Interviewer: The target is a bacterial ArsR family transcriptional regulator.

Target sequence: MKRTTSLTLVGKALAHPLRERMLWMLGDGERCGCEFAPELDVDPSIVSRYLAVLERAGLVNSRREGIRVMWQLADPQLLEILERVAELANEKVT

Starting minibinder: SEAEIIVAIAVQLAKAFYPDNEDIFKAFDDDDDDSDEEFLSLMKDALKKILGGDITERQRRLAKRALEMIDEAMDDD

Modelled complex:
Amino acid sequence: MKRTTSLTLVGKALAHPLRERMLWMLGDGERCGCEFAPELDVDPSIVSRYLAVLERAGLVNSRREGIRVMWQLADPQLLEILERVAELANEKVT
Amino acid sequence: SEAEIIVAIAVQLAKAFYPDNEDIFKAFDDDDDDSDEEFLSLMKDALKKILGGDITERQRRLAKRALEMIDEAMDDD
Repeated sequence: MKRTTSLTLVGKALAHPLRERMLWMLGDGERCGCEFAPELDVDPSIVSRYLAVLERAGLVNSRREGIRVMWQLADPQLLEILERVAELANEKVT
Repeated sequence: SEAEIIVAIAVQLAKAFYPDNEDIFKAFDDDDDDSDEEFLSLMKDALKKILGGDITERQRRLAKRALEMIDEAMDDD
């Protein structure tokens, strides 16, 4: 597909604060998709859409474990990168 | 990928410097290709304003790289 489509997929996925928070929830390992709705206090249908957005952008992966769908970061270094990016973004002029 | 890292930088810079734009970014349909250019145009505008302000040398370098990447991608379309 076009480069602009690839860039906007990732950019839009990361811009939404709840989707970013979902990425942070995966920082210490795999989680069942069922955990997000109660933790974020949002409707499960919203969680399903957000996980699909993150997966389409290549930021998370899923696998089936029985009746559960387990989610994990696509790259184990992703949160390390996001932490450094956040520190840079909040860096202050001295 | 490198492109994903640079986009992450651009998004976080825009969020840090223009937190009100977060609500605007939420308005874009994630599945609608027609909104892709509008999203990138908003990111470019934010980066240009950031570059015109008082920022660290690291922020300036990375904002410039992000702006160059977005310009290149839009020209390739």

All structures and binding effects here come from computation rather than measurement.

How does the binder fare with K15I, F39N and R58S?

Designer: It takes a large predicted loss. In the starting design, K15 forms a salt bridge with target E20 and hydrogen bonds to the backbone of target L14 and A15. F39 lies against target T8, G11 and K12, while R58 pairs with target E91. The edits remove both charges and the ring, but the candidate cannot be placed reliably, and no single edit can be blamed.

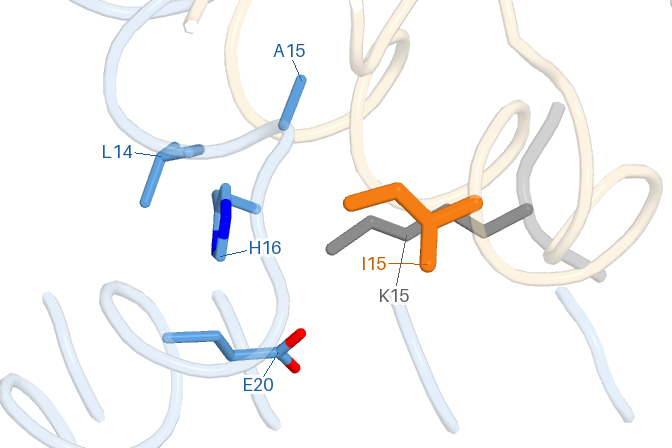
K15I near target L14, A15, H16 and E20, with the old side chain gray, the new one orange and target residues blue. Here and below, any dashes link polar atoms that lie close in one sampled model; the text counts only contacts that most of the models share.

Interviewer: What about K15F with D31N?

Designer: That gives a predicted loss. The phenylalanine rests against target A15, H16 and P17, but cannot supply lysine's hydrogen bonds or charge. N31 gives up a salt bridge to target R56 and only grazes target K12. The new packing apparently fails to repay the lost polar contacts.

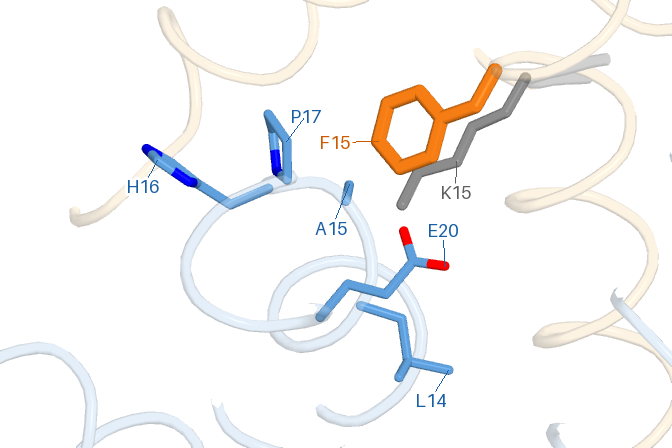
K15F beside target A15, H16, P17 and E20.

Interviewer: And V7S, Q59H and A73W together?

Designer: The predicted loss is large. V7 normally meets target L7 and V10, Q59 hydrogen bonds to the backbone of target L88, A89 and E91, and A73 sits lightly by the target's N-terminal end. Lost packing, disrupted bonds or tryptophan's bulk could each matter, but there is no dependable structure to tell.

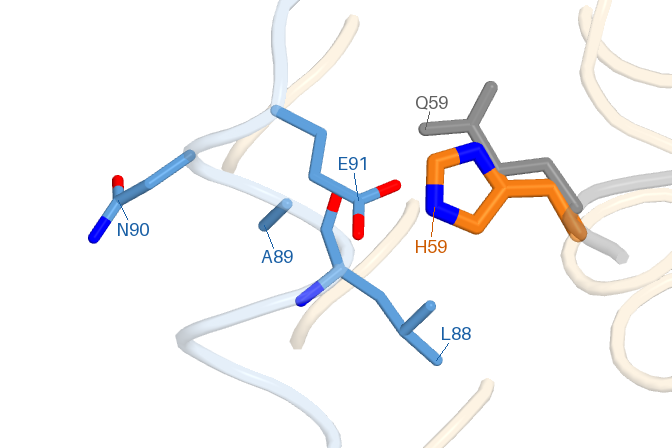
Q59H with target L88, A89, N90 and E91.

Interviewer: What comes of A16L and D54F?

Designer: A predicted loss. A16 sits against target A89 and D54 against target V93, yet their larger replacements only skim those residues. Binder D76 also loses its salt bridge to target R3. More hydrophobic bulk does not ensure closer packing.

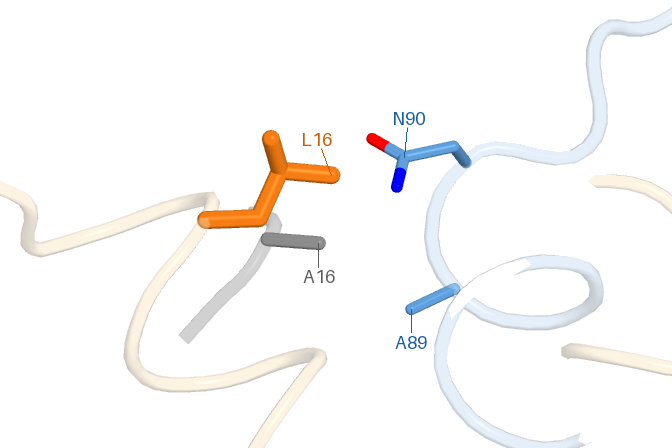
A16L next to target A89 and N90.

Interviewer: Suppose the edits are A8R, F39E and R58A.

Designer: They bring a large predicted loss, with no trustworthy bound arrangement. A8 lies near target L14, L82 and V85, a hydrophobic setting that probably suits a long, charged arginine poorly. The candidate also sheds the F39 ring and R58's bridge to target E91, so the cause stays open.

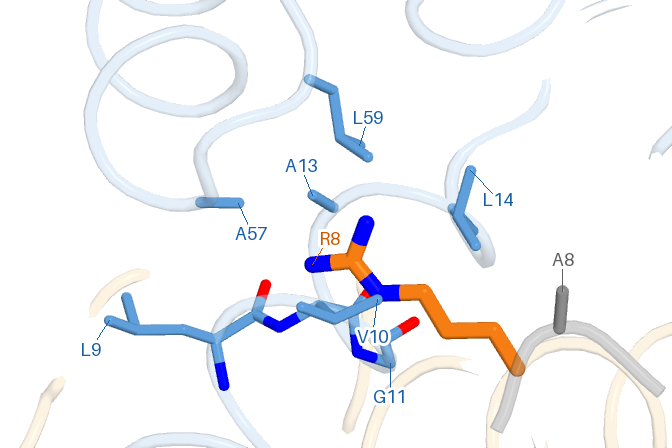
A8R, laid onto the earlier design's pose, near target V10, G11, A13 and L14.

Interviewer: How do V11A, D30G and I55E do?

Designer: This candidate shows a large predicted loss and no reliable placement. Alanine shortens a valine that fits against target G11, L14 and A15, and glycine removes the acid that pairs with target R19. Either could be costly, as could a new charge at binder position 55, which only brushes target V93.

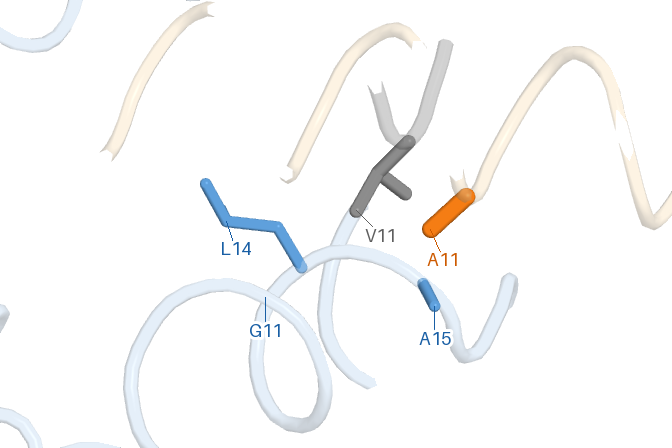
V11A facing target G11, L14 and A15.

Interviewer: Take K15H, D32E and D36G.

Designer: They produce a predicted loss, and the new contacts are uncertain. Histidine is shorter than lysine and mostly neutral, so it is probably a poorer partner for target E20. Glycine removes the D36 side chain, which bonds to target T5, T8 and K12. Binder D32 has little contact to lose.

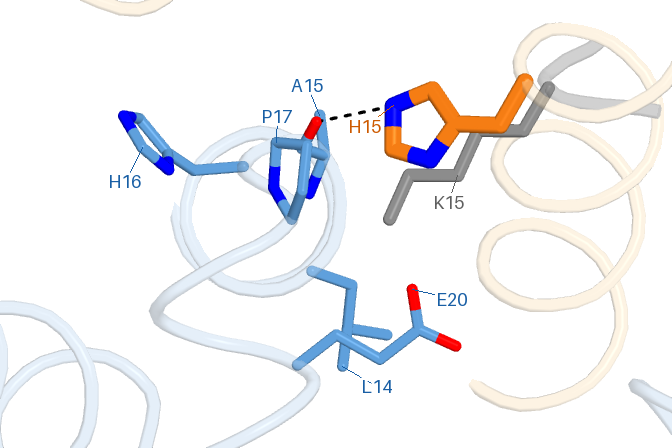
K15H near target L14, A15 and E20.

Interviewer: What happens with V7Q, F39W and L40E?

Designer: A large predicted loss leaves the starting design as the running best. The original hydrophobic side chains cover the target's first helix, including T4, L7, T8 and G11. Glutamine and glutamate make that face more polar, and tryptophan may crowd it, though no firm structure supports this reading.

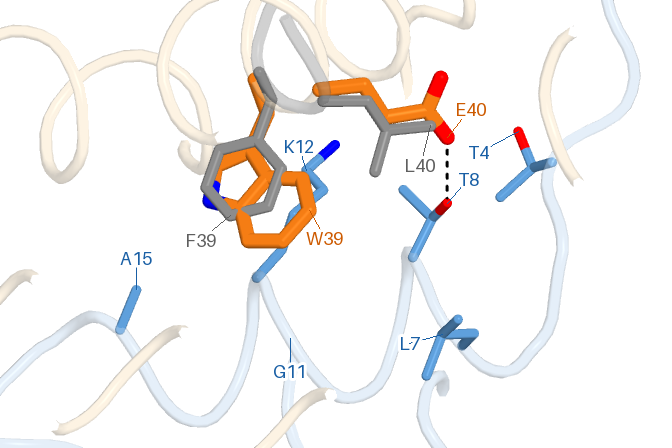
F39W and L40E by target T4, L7, T8, G11 and K12.

Interviewer: And Q12F alone?

Designer: That is a predicted gain, and it becomes the running best. Glutamine hydrogen bonds to target E20 and touches target V85. Phenylalanine gives up the bond but spreads across target E20, L82, V85 and A86. This largely hydrophobic patch seems to reward a ring more than a polar amide.

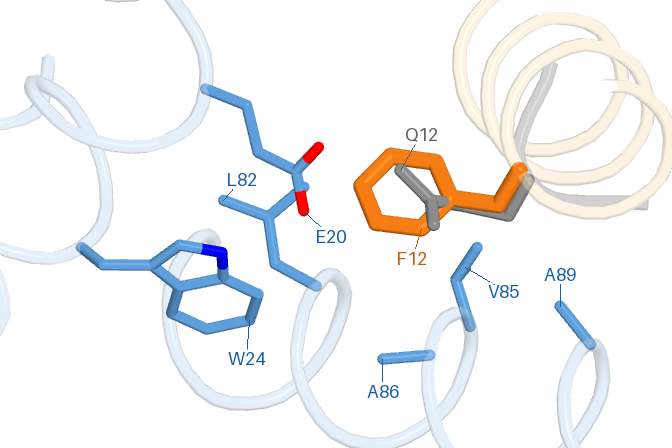
Q12F among target E20, L82, V85 and A86.

Interviewer: With F12 in place, what do V7M, D36E and D76E do?

Designer: They add a predicted gain, and all carry forward. M7 keeps contact with target L7 and shifts from target V10 to G11. The longer E36 gives up the salt bridge to target K12, hydrogen bonds to target T4 and T5, and lies against T5 and T8. Binder position 76 just grazes target R3 either way. The credit belongs to the set.

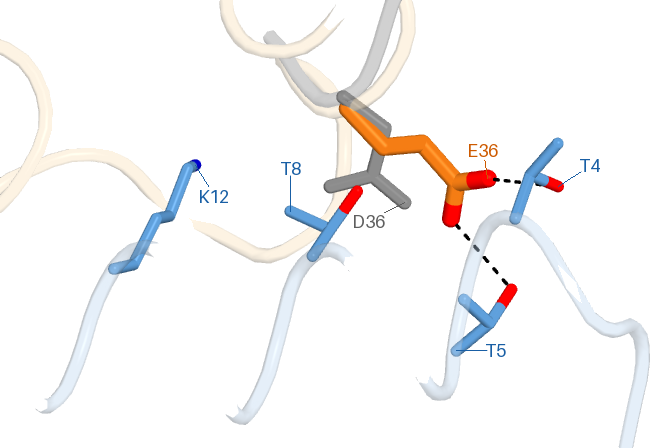
D36E with target T4, T5, T8 and K12.

Interviewer: How about A73L and D77L?

Designer: A predicted gain makes this the running best. Where alanine hardly reaches the target, L73 settles against its T4 and L7. L77 gives up aspartate's hydrogen bond to target T4 and makes little contact. Binder A3 and E4 also meet target L7, while binder M69 leaves it. Better coverage there is plausible, but neither edit is tested alone.

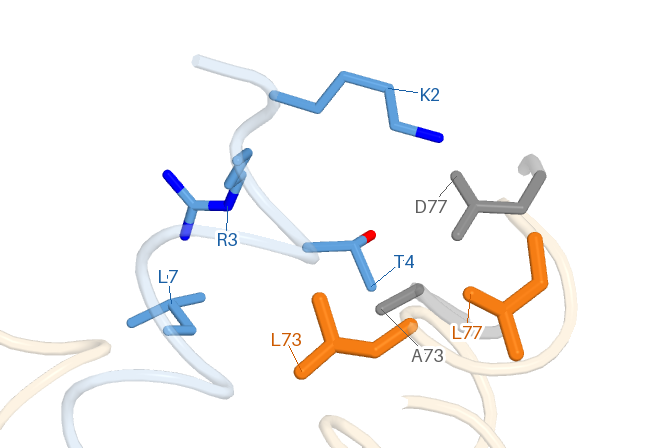
A73L and D77L near target K2, R3, T4 and L7.

Interviewer: What follows from I9L and I55L?

Designer: A large predicted loss. L9 touches target V85 and L88 just as isoleucine does, and position 55 stays at the fringe of target V93. Elsewhere, some contacts form and others vanish, including binder A16's with target A89. The contacts do not explain a drop this big.

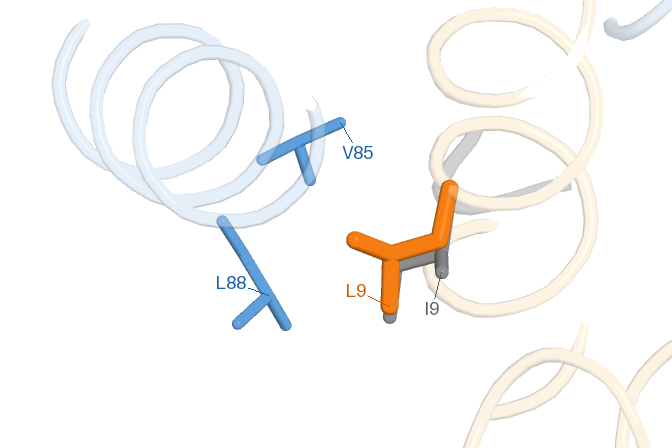
I9L against target V85 and L88.

Interviewer: And I9M by itself?

Designer: It gives a predicted loss, although methionine still meets target V85 and L88. Isoleucine's compact, beta-branched shape may fit better than either methionine or leucine, but the contacts show no clear reason.

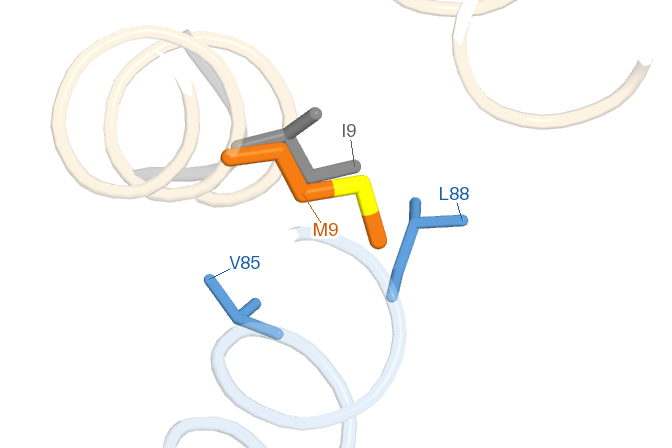
I9M against target V85 and L88.

Interviewer: What if M7V, E36D and L77D restore those starting residues?

Designer: The result is a large predicted loss. V7 returns to target V10 and D36 regains its bridge to target K12, but the hydrogen bond to target T5 goes, and D77 finds no stable partner. Binder K15 also loses its bond to the target A15 backbone, and F39 its contact with target T8. This supports M7, E36 and L77 as a group.

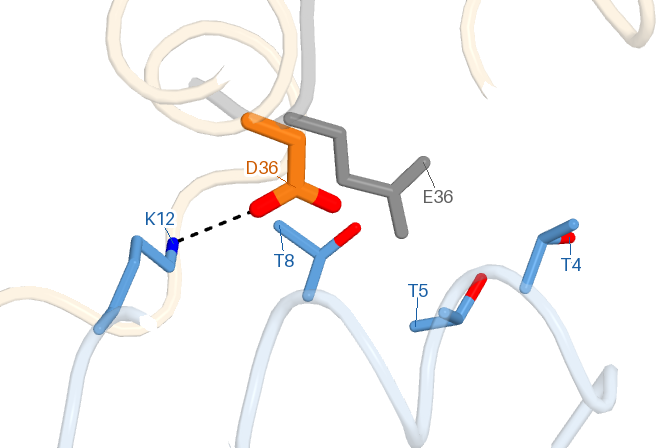
E36D with target T4, T5, T8 and K12.

Interviewer: How does F39K fare?

Designer: This edit alone causes a large predicted loss, leaving no credible bound position. The ring lies over target T8, G11 and K12, where glycine's lack of a side chain probably leaves room for a flat group. Lysine lacks that shape and would bring positive charge near target K12.

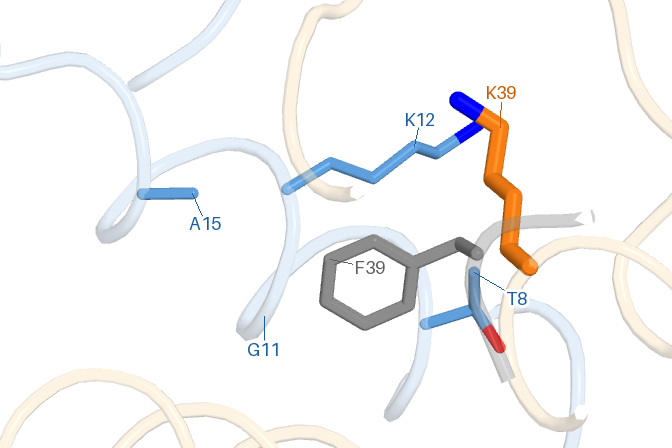
F39K, laid onto the earlier design's pose, by target T8, G11, K12 and A15.

Interviewer: What about E76D?

Designer: Predicted binding is essentially unchanged, so E76 stays. In the running best it hydrogen bonds to target T4, whereas the shorter aspartate only brushes target K2 and T4. That bond seems to contribute little.

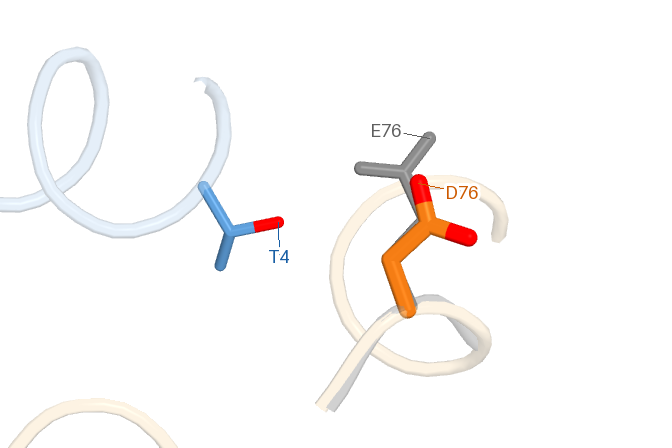
E76D beside target T4.

Interviewer: And E36Y?

Designer: It comes out as a predicted loss. Tyrosine covers target T5, T8 and K12 but lacks glutamate's hydrogen bond to T5, suggesting that the bond or the negative charge matters more than added surface.

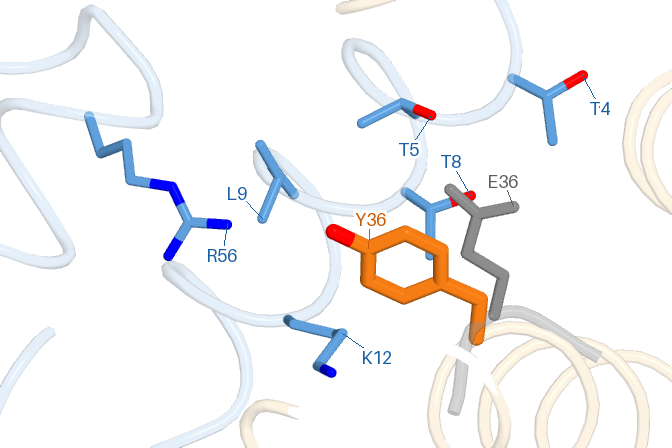
E36Y near target T5, T8 and K12.

Interviewer: Consider A8G, K15A and D31N.

Designer: Together they give a large predicted loss, with no dependable complex. The edits remove the charges paired with target E20 and R56, along with lysine's bonds to the target backbone. Glycine may also loosen the binder's first helix near target L14 and V85. Their shares cannot be separated.

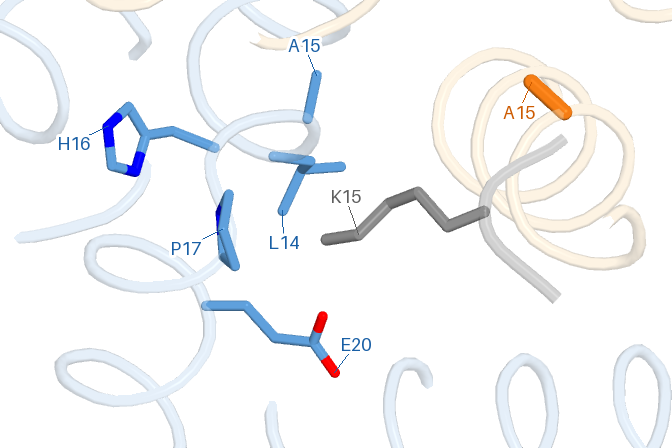
K15A, laid onto the earlier design's pose, near target L14, A15 and E20.

Interviewer: What do E36L and D54E give?

Designer: A predicted loss. Leucine leans on target T8, L9 and K12 but cannot hydrogen bond to T5, while E54 keeps the contact with target V93. This fits a preference for glutamate at binder position 36, though K15 also loses its bond to the target A15 backbone.

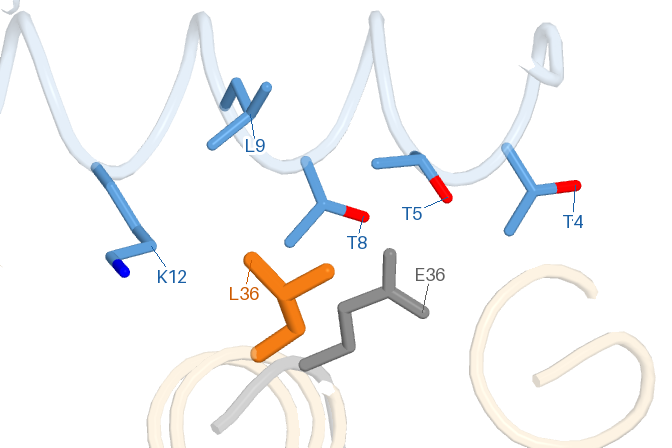
E36L with target T5, T8, L9 and K12.

Interviewer: Which design is best overall?

Designer: The one carrying V7M, Q12F, D36E, A73L, D76E and D77L. It shows a large predicted gain over the start, with a confidently modelled interface.

Final sequence: SEAEIIMAIAVFLAKAFYPDNEDIFKAFDDDDDDSEEEFLSLMKDALKKILGGDITERQRRLAKRALEMIDELMDEL

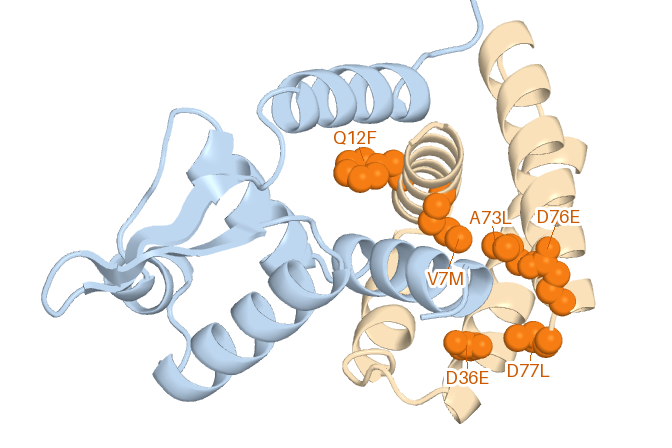
The final complex, with the target pale blue, the binder pale orange and side chains that differ from the start as orange spheres.

Interviewer: So what does this target want from a binder?

Designer: The predictions favor well-fitted hydrophobic side chains on two target surfaces. Binder F12 and I9 cover the patch from target L82 to L88, while binder M7, V11, F39 and L73 line the target's first helix. Single edits support F12, I9 and F39; the evidence for the others comes from combinations.

Around that core, they favor lysine at binder position 15, reaching target E20 and the nearby backbone, and glutamate at 36, reaching target T5. Binder D31, R58 and Q59 supply polar contacts that look worth keeping, though none is tested alone, and position 76 accepts either acid.

They disfavor replacing the F39 ring with a charge, trading K15 or E36 for extra packing, and exchanging I9 even for a similar hydrophobic residue.